# Tuning a minibinder against shikimate kinase

The starting design is an 80-residue helical minibinder that rests its first helix against shikimate kinase from Streptococcaceae. Every structure and binding effect described here comes from computation, not experiment.

Target sequence: MAKILLGFMGAGKSTVARALAQDFVDMDELLCQRLGMSIKDYFDQHGEAAFRTAEAQLLAELIDTDLVVSTGGGVVVSSENRRLLAQNADNIYLKADFETLYQRIQQDAEQERPLFLNQSKSDLQQIFEQRQAWYEEVATQIVDTRLKSPQEIIEEIQ

Starting binder: SLKELRRALTYIEVIMLKPNAKRRRGAYKREYKKLPKSMKKVFELGYKIVKKYLDKDPARARREVKRLFAEAEAEIRAAQ

Folding the sequences together gives this model.
Amino acid sequence: MAKILLGFMGAGKSTVARALAQDFVDMDELLCQRLGMSIKDYFDQHGEAAFRTAEAQLLAELIDTDLVVSTGGGVVVSSENRRLLAQNADNIYLKADFETLYQRIQQDAEQERPLFLNQSKSDLQQIFEQRQAWYEEVATQIVDTRLKSPQEIIEEIQ
Amino acid sequence: SLKELRRALTYIEVIMLKPNAKRRRGAYKREYKKLPKSMKKVFELGYKIVKKYLDKDPARARREVKRLFAEAEAEIRAAQ
């Protein structure tokens, strides 16, 4: 059983995961290693459906470990991933409102994220609203991250 | 089992993401203890490949780890 951190881009999943475990796993980083290319390049060459298949295969493997895992914001898009997460007992949704997340994404403009690079703010908001129900569906715990330090968030998780 | 072998490979893949040899060694020690006895040899061999090749030839490290675990998988399937 793994500890899975969920949330939209900008939610602070890697920051919280790192504070929870020095040896946490960034799932997107592991995907890039497995795929041999960036997520953006994989989307461009093979499409989203192929990416979601590779993502589901890796997720199935990770939930059988005891690792702390930071997931990509789109991990809940696949119904297979939602089925896998429903079997895992420790899924933590790091929640914030869209405006807060959008401001964080803009501050982190150095990171290449396929959805952010080609989307208007309005389009990103629609994607956020679509995904929010899915995060809540699979979450075993929901943590509102607004106005909280990483330490406060960790104390609420633990 | 094939599930245990896949988990051992997953841990090797995670180790390869660590930023330096000290962090890779720490991760190796933690995960080695958790593995069933039947997986410890292949896991040790996978880690030796990582130590030998990862910093100088990452593509070779990935290729050799993949080959090692494919051979181990074939042995398990042949025994079933």
């Amino acid at each position: 059983m793994a500890k899975i951190l969920l949330g939209f881009m900008g939610a602070g999943k890697s920051t919280v995961a790192r504070a929870l475990a020095q040896d946490f796993v960034d799932m997107d980083e592991l995907l890039c290693q497995r795929l041999g290319m960036s997520i953006k390049d994989y989307f461009d060459q093979h499409g989203e459906a192929a990416f979601r298949t590779a993502e589901a295969q890796l997720l199935a493997e990770l939930i059988d470990t005891d690792l702390v895992v930071s997931t990509g914001g789109g991990v809940v898009v696949s119904s297979e991933n939602r089925r896998l997460l429903a079997q895992n007992a420790d899924n933590i949704y790091l929640k914030a409102d869209f405006e807060t997340l959008y401001q964080r994404i803009q501050q982190d403009a150095e990171q290449e994220r396929p959805l952010f690079l080609n989307q208007s703010k309005s389009d990103l908001q629609q994607i956020f609203e679509q995904r929010q129900a899915w995060y809540e569906e699979v979450a075993t715990q929901i943590v509102d991250t607004r106005l909280k330090s990483p330490q406060e968030i960790i104390e609420e998780i633990q | 089992s094939l599930k245990e072998l896949r988990r051992a490979l997953t841990y090797i893949e995670v180790i390869m993401l660590k930023p330096n040899a000290k962090r890779r060694r720490g991760a190796y020690k933690r995960e080695y203890k958790k593995l069933p006895k039947s997986m410890k040899k292949v896991f040790e061999l996978g880690y030796k490949i990582v130590k030998k090749y990862l910093d100088k030839d990452p593509a070779r490290a990935r290729r050799e780890v993949k080959r090692l675990f494919a051979e181990a998988e074939a042995e398990i399937r042949a025994a079933q």

Along helix 1, the binder's K3 and R6 form salt bridges with the target's D64 and E61, while R7 hydrogen-bonds to the backbone of D64. Binder Y11 lies against target T65 and L67 and hydrogen-bonds to D66. Binder E13 pairs with target R34 and makes a backbone hydrogen bond to Q33. Farther along, binder V14 meets target V25, and binder L17 nestles among target E29, L30 and Q33.

From helix 2, the binder's R30 and K34 pair with target D23 and D66, and its E31 lies near both aspartates. In helix 4, binder R62 reaches target Q33.

Each step makes one mutation in the parent sequence, meaning the best design so far.

## 1. Is L to F at position 17 an improvement over the parent sequence?

No, it is predicted to be a large step backward. Leucine fits against the target's E29, L30 and Q33, but with phenylalanine the binder cannot be placed reliably on the target. The rigid ring may be too bulky here, though there are no new contacts to check that against.

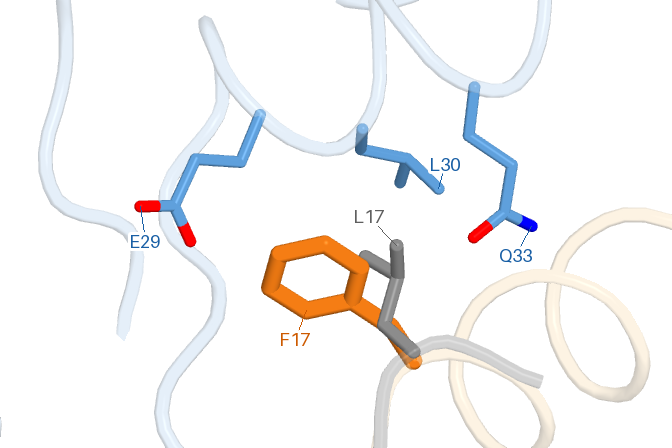
L to F at binder position 17, with the old side chain in gray, the new one in orange and target E29, L30 and Q33 in blue. Each close-up shows one of several predicted models, with close polar atoms joined by dashes; some don't hold up in repeat predictions, and the text doesn't count them.

## 2. How would binding shift with R to K at position 6?

It would probably not shift, according to the prediction. Arginine forms a salt bridge with target E61, which the shorter lysine only grazes, while binder K18 picks up a contact with target D23. That salt bridge seems dispensable, but with nothing gained, R6 stays.

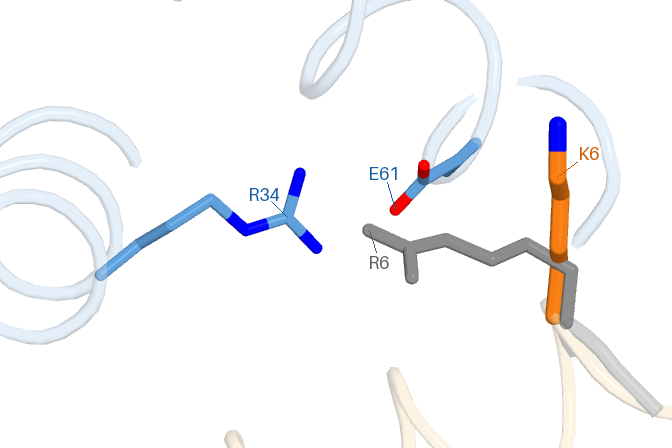
R to K at position 6, beside target R34 and E61.

## 3. Does T to H at position 10 make this a better binder?

No, it is predicted to make a far worse one. Threonine, on helix 1, brushes the target's E61 and L62, and the histidine variant yields no trustworthy bound arrangement. A plausible reading is that this spot cannot accommodate a broad, polar ring.

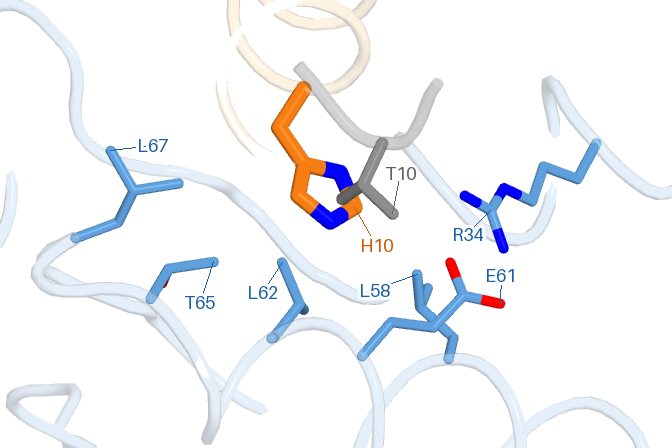
T to H at position 10, with target R34, L58, E61, L62, T65 and L67.

## 4. Can the variant with V to I at position 65 out-bind the parent sequence?

No, the two tie in predicted binding. Neither side chain at this helix 4 position keeps in contact with the target, so the extra carbon presumably adds nothing to the interface.

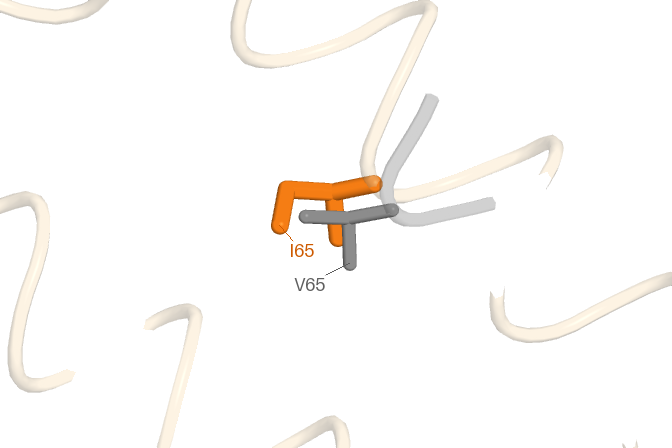
V to I at position 65, with no target residue near enough to show.

## 5. Does L to R at position 9 improve binding, or is it a liability?

It improves predicted binding. Leucine has no lasting contact with the target, whereas arginine reaches from helix 1 to form a salt bridge with target E61, despite coming near the positive R34 beside it. Binder T10 also gains a hydrogen bond to E61, binder K18 pairs with target D23, and binder E31 no longer sits close to that aspartate.

A long polar side chain may suit this charged edge of the interface better than a greasy one. R9 joins the parent sequence.

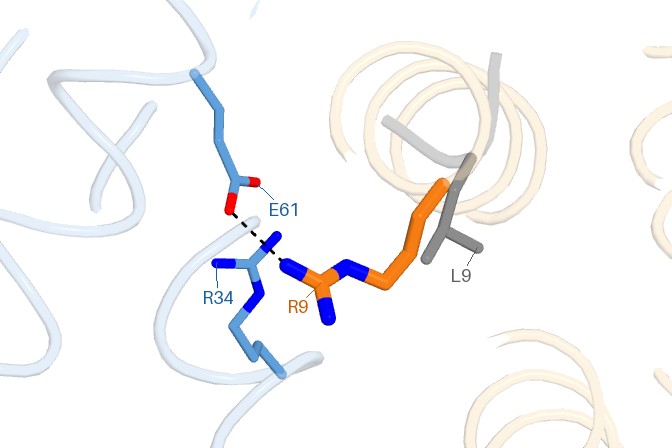
L to R at position 9, beside target R34 and E61.

## 6. Is T to I at position 10 an improvement over the parent sequence?

Yes, it is a predicted improvement. Threonine's hydrogen bond to target E61 gives way to isoleucine pressing against E61 and L62, and binder E13 now lies snugly against target R34. Even a charged residue such as glutamate has a hydrocarbon stem, and covering it along with a neighboring leucine seems worth more than the hydrogen bond. I10 is carried forward.

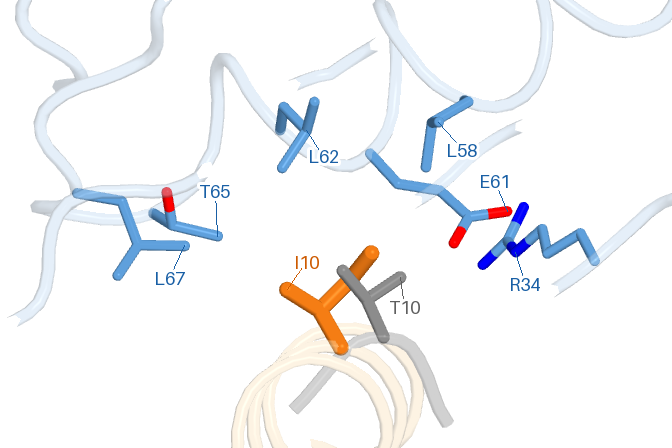
T to I at position 10, with target R34, L58, E61, L62, T65 and L67.

## 7. How would binding shift if the new parent sequence took on L to F at position 17?

It is predicted to weaken sharply. This time the phenylalanine can be placed, and it meets the same target residues as leucine: E29, L30 and Q33. Binder R6 gains a contact with target E61, but binder E13 loses both its backbone hydrogen bond to target Q33 and its close fit against R34. The larger ring may be disturbing the adjacent turn of the binder's helix.

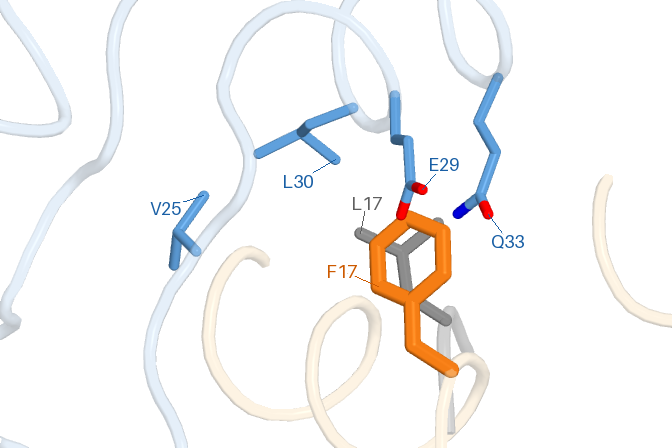
L to F at position 17, with target V25, E29, L30 and Q33.

## 8. Does E to Y at position 13 make this a better binder?

No, the computed result is a much worse one. Tyrosine lies against target L30 and R34, but the salt bridge to R34 and the backbone hydrogen bond to Q33 disappear. Binder V14 also leaves target V25, and binder K18 loses its salt bridge to D23.

New contacts from binder R6 and R62 to target E61 and G36 evidently do not compensate. The likely lesson is that target R34 is better served by a negative partner than by an aromatic one.

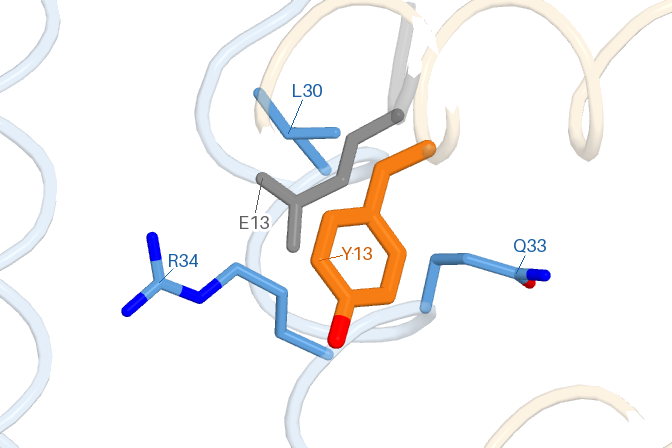
E to Y at position 13, with target L30, Q33 and R34.

## 9. Can the variant with R to H at position 30 out-bind the parent sequence?

No, its predicted binding falls short. Arginine extends from helix 2 to form a salt bridge with target D23, which histidine, shorter and mostly uncharged, hardly reaches. The bridge from binder K34 to target D66 and the contact from binder V14 to target V25 go too, suggesting that R30 helps hold this side of the binder in place.

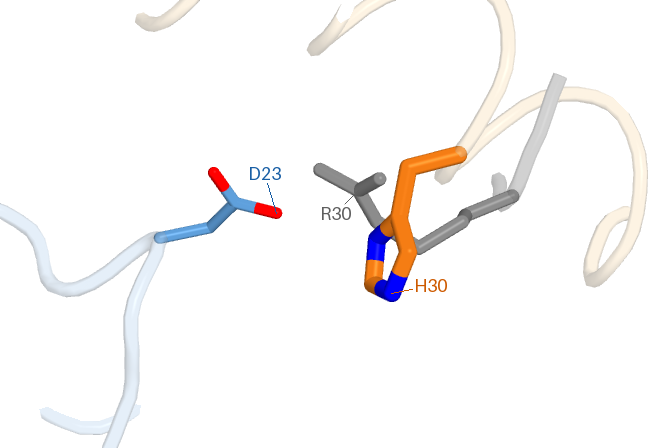
R to H at position 30, beside target D23.

## 10. Does K to P at position 33 improve binding, or is it a liability?

Neither; it is predicted to be neutral. This helix 2 position has no consistent target contact with either residue. Proline often disrupts helices, so the tie is no assurance that the fold is equally stable. K33 stays.

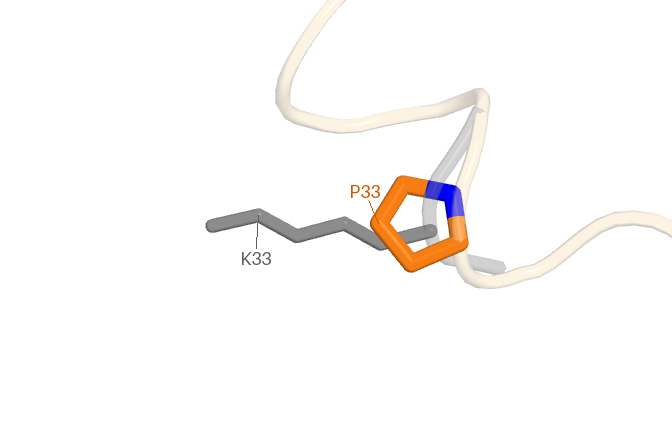
K to P at position 33, with no target residue near enough to show.

## 11. Is M to L at position 16 an improvement over the parent sequence?

No, modelled binding is on par. Methionine skims target Q33 from helix 1, while leucine settles against it, and binder K34 sits more closely on target D66. These added contacts bring no clear benefit, and M16 remains.

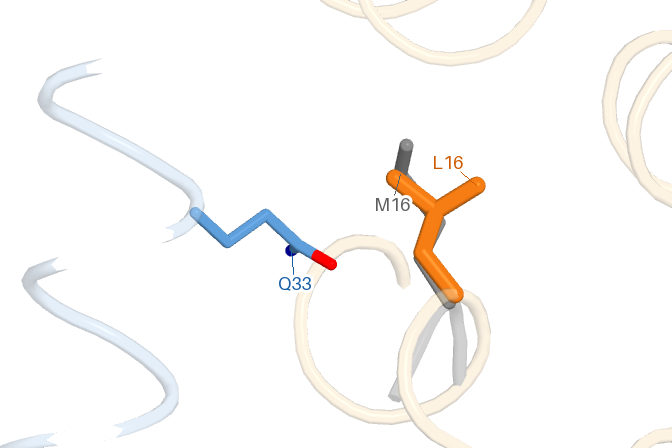
M to L at position 16, beside target Q33.

## 12. How would binding shift with A to K at position 74?

It is not expected to shift. The target site is rich in acidic residues, but neither alanine nor lysine engages it from this part of helix 4. The added positive charge is probably too far away to matter.

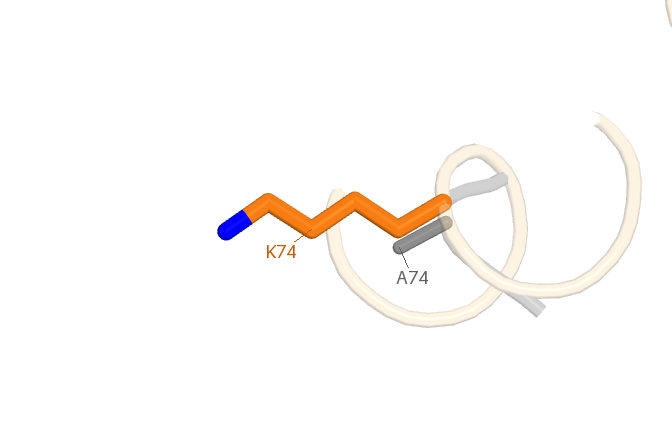
A to K at position 74, with no target residue near enough to show.

## 13. Does R to D at position 9 make this a better binder?

No, the prediction is for a worse one. In the parent sequence, R9 sits near the like-charged target R34. Aspartate removes that repulsion but finds no stable contact of its own, and binder I10 and E13 lose their close fit against target E61 and R34, respectively. Aspartate is short and a poor helix former, so it may unsettle this stretch of helix 1.

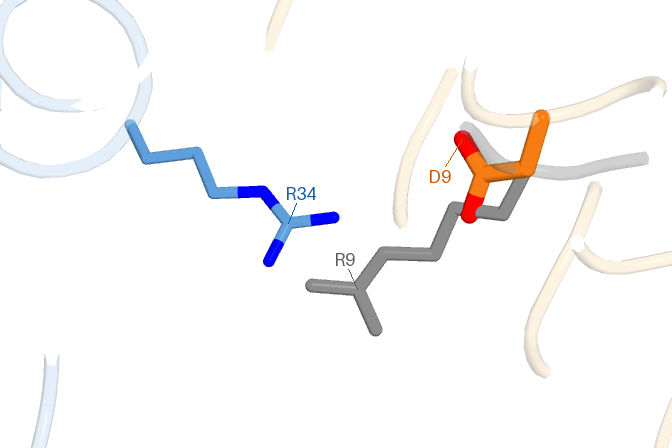
R to D at position 9, beside target R34.

## 14. Can the variant with E to L at position 31 out-bind the parent sequence?

Yes, it is predicted to do so. Glutamate on helix 2 holds a negative charge near target D66, while leucine is neutral and only brushes target D23. With so little new contact, the gain most likely comes from relieving repulsion. L31 enters the parent sequence.

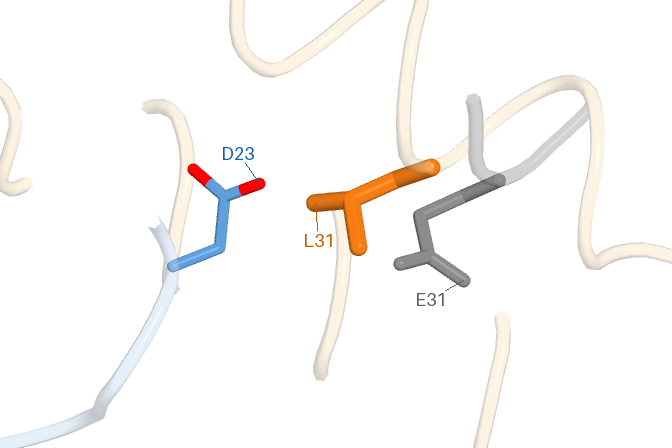
E to L at position 31, beside target D23.

## 15. Does L to A at position 17 improve binding, or is it a liability?

It is a predicted liability. Alanine scarcely reaches target E29, L30 and Q33, where leucine fits closely, and binder V14 loses its contact with target V25. Together with the phenylalanine results, this suggests a preference for size: alanine underfills the space and a ring overfills it.

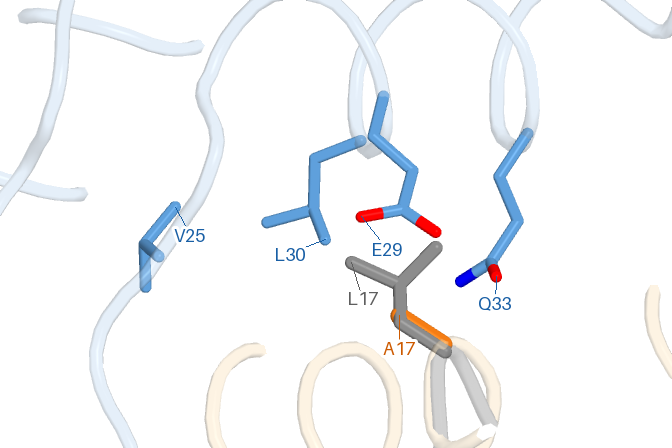
L to A at position 17, with target V25, E29, L30 and Q33.

## 16. Is Y to E at position 11 an improvement over the parent sequence?

No, computed binding is about level. Glutamate keeps tyrosine's contact with target L67 but not its hydrogen bond to D66, and binder K34 loses its salt bridge to that aspartate.

The neighbors rearrange in ways that may offset this. Binder R6 pairs with target D64, binder R7 trades its hydrogen bond to the D64 backbone for a salt bridge with D66, and binder I10 shifts from target T65 to L67. Y11 is retained.

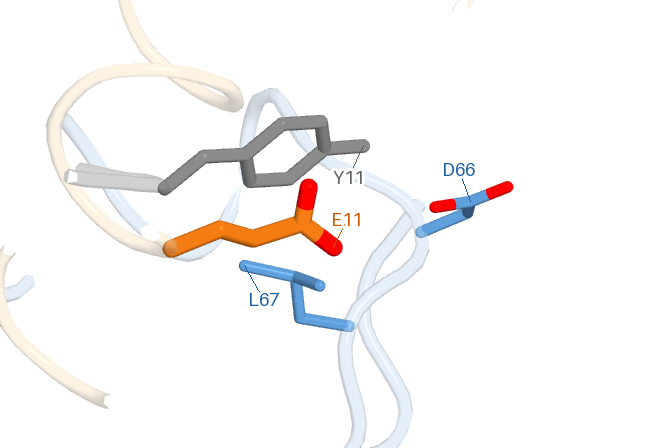
Y to E at position 11, with target D66 and L67.

## 17. How would binding shift with I to V at position 10?

Predicted binding holds roughly steady. Isoleucine touches target E61, L62 and T65, while valine keeps only T65. Elsewhere, binder R9 regains its salt bridge with target E61, binder E13 comes near that same acid, and binder K34 closes in on target D66. Either branched hydrophobic residue seems to serve, and I10 stays.

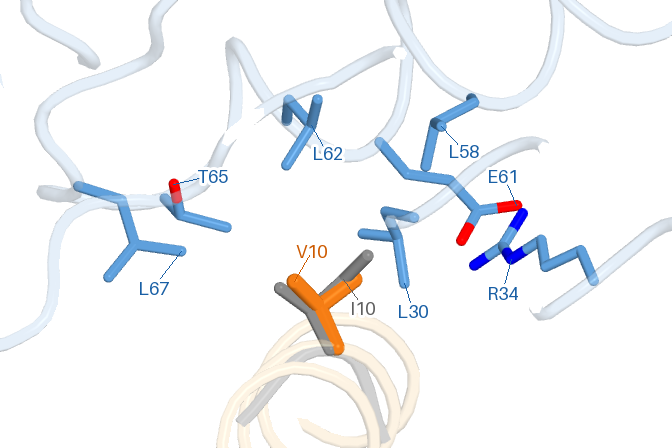
I to V at position 10, with target L30, R34, L58, E61, L62, T65 and L67.

## 18. Does R to E at position 9 make this a better binder?

No, it is predicted to be no different. Glutamate removes the positive charge near target R34 and makes no persistent contact itself. Since reversing the charge is tolerated, a salt bridge to target E61 is unlikely to be the whole explanation for step 5.

Arginine and glutamate are both long, polar and comfortable in helices, a combination that leucine and aspartate lack. That may be what counts, though the contacts do not settle it. R9 remains.

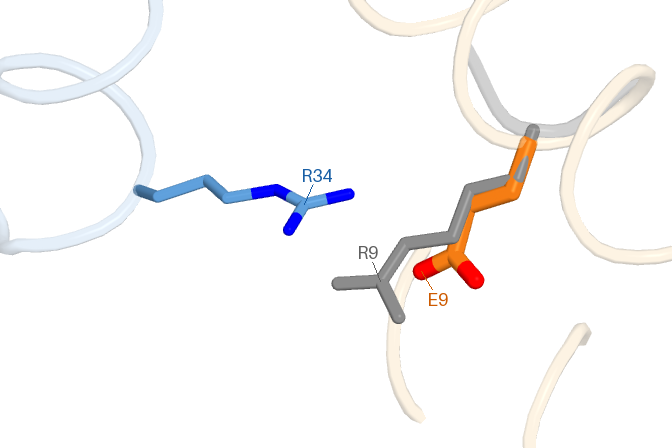
R to E at position 9, beside target R34.

## 19. Does L to F at position 31 improve binding, or is it a liability?

Neither; the modelled effect is neutral. Phenylalanine rests against target D23 and L67, where leucine only grazes D23, and binder R9 pairs with target E61 as binder E13 draws near that acid. The tie supports the idea that shedding the negative charge at position 31 matters more than adding contact. L31 is kept.

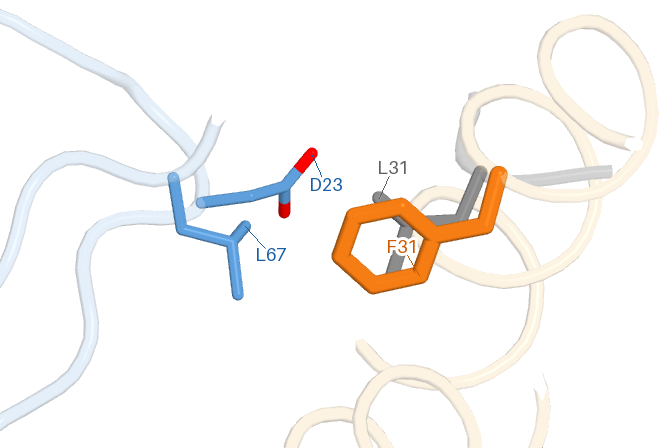
L to F at position 31, with target D23 and L67.

## The resulting design

The best design is the one from step 14, which carries L to R at position 9, T to I at position 10 and E to L at position 31. It is predicted to bind far better than the starting design, and its interface is modelled with confidence.

Final binder: SLKELRRARIYIEVIMLKPNAKRRRGAYKRLYKKLPKSMKKVFELGYKIVKKYLDKDPARARREVKRLFAEAEAEIRAAQ

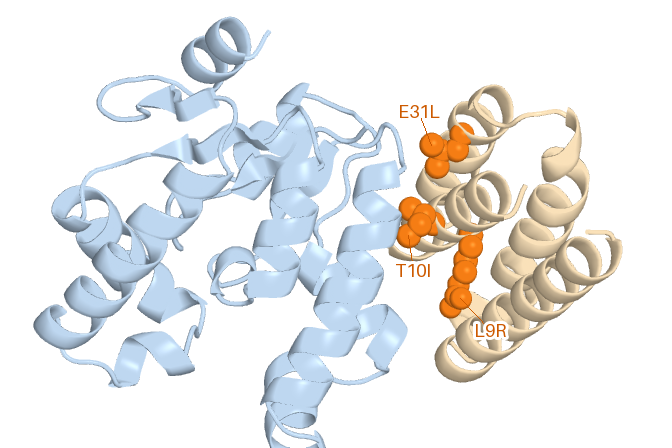
The whole final complex, with the target in pale blue, the binder in pale orange and the side chains that differ from the start as orange spheres.

## What this target wants from a binder

The predictions favor an interface carried by helix 1, with carefully sized side chains. Binder position 10 does best with a branched hydrophobic residue, isoleucine or valine, facing the target's E61, L62 and T65. Position 13 favors glutamate opposite target R34, and position 17 favors leucine against target E29, L30 and Q33. Every ring tried at these three positions carries a large predicted penalty, and alanine at 17 appears too small.

Around that core, the predictions favor complementing the target's acidic loops. That means arginine over histidine at binder position 30, where it pairs with target D23, and an uncharged leucine or phenylalanine at 31 in place of a glutamate near target D66. Binder position 9 prefers a long polar residue of either charge to leucine or aspartate. The mutations tried at binder positions 6, 11 and 16, and away from the interface at 33, 65 and 74, leave predicted binding about where it is.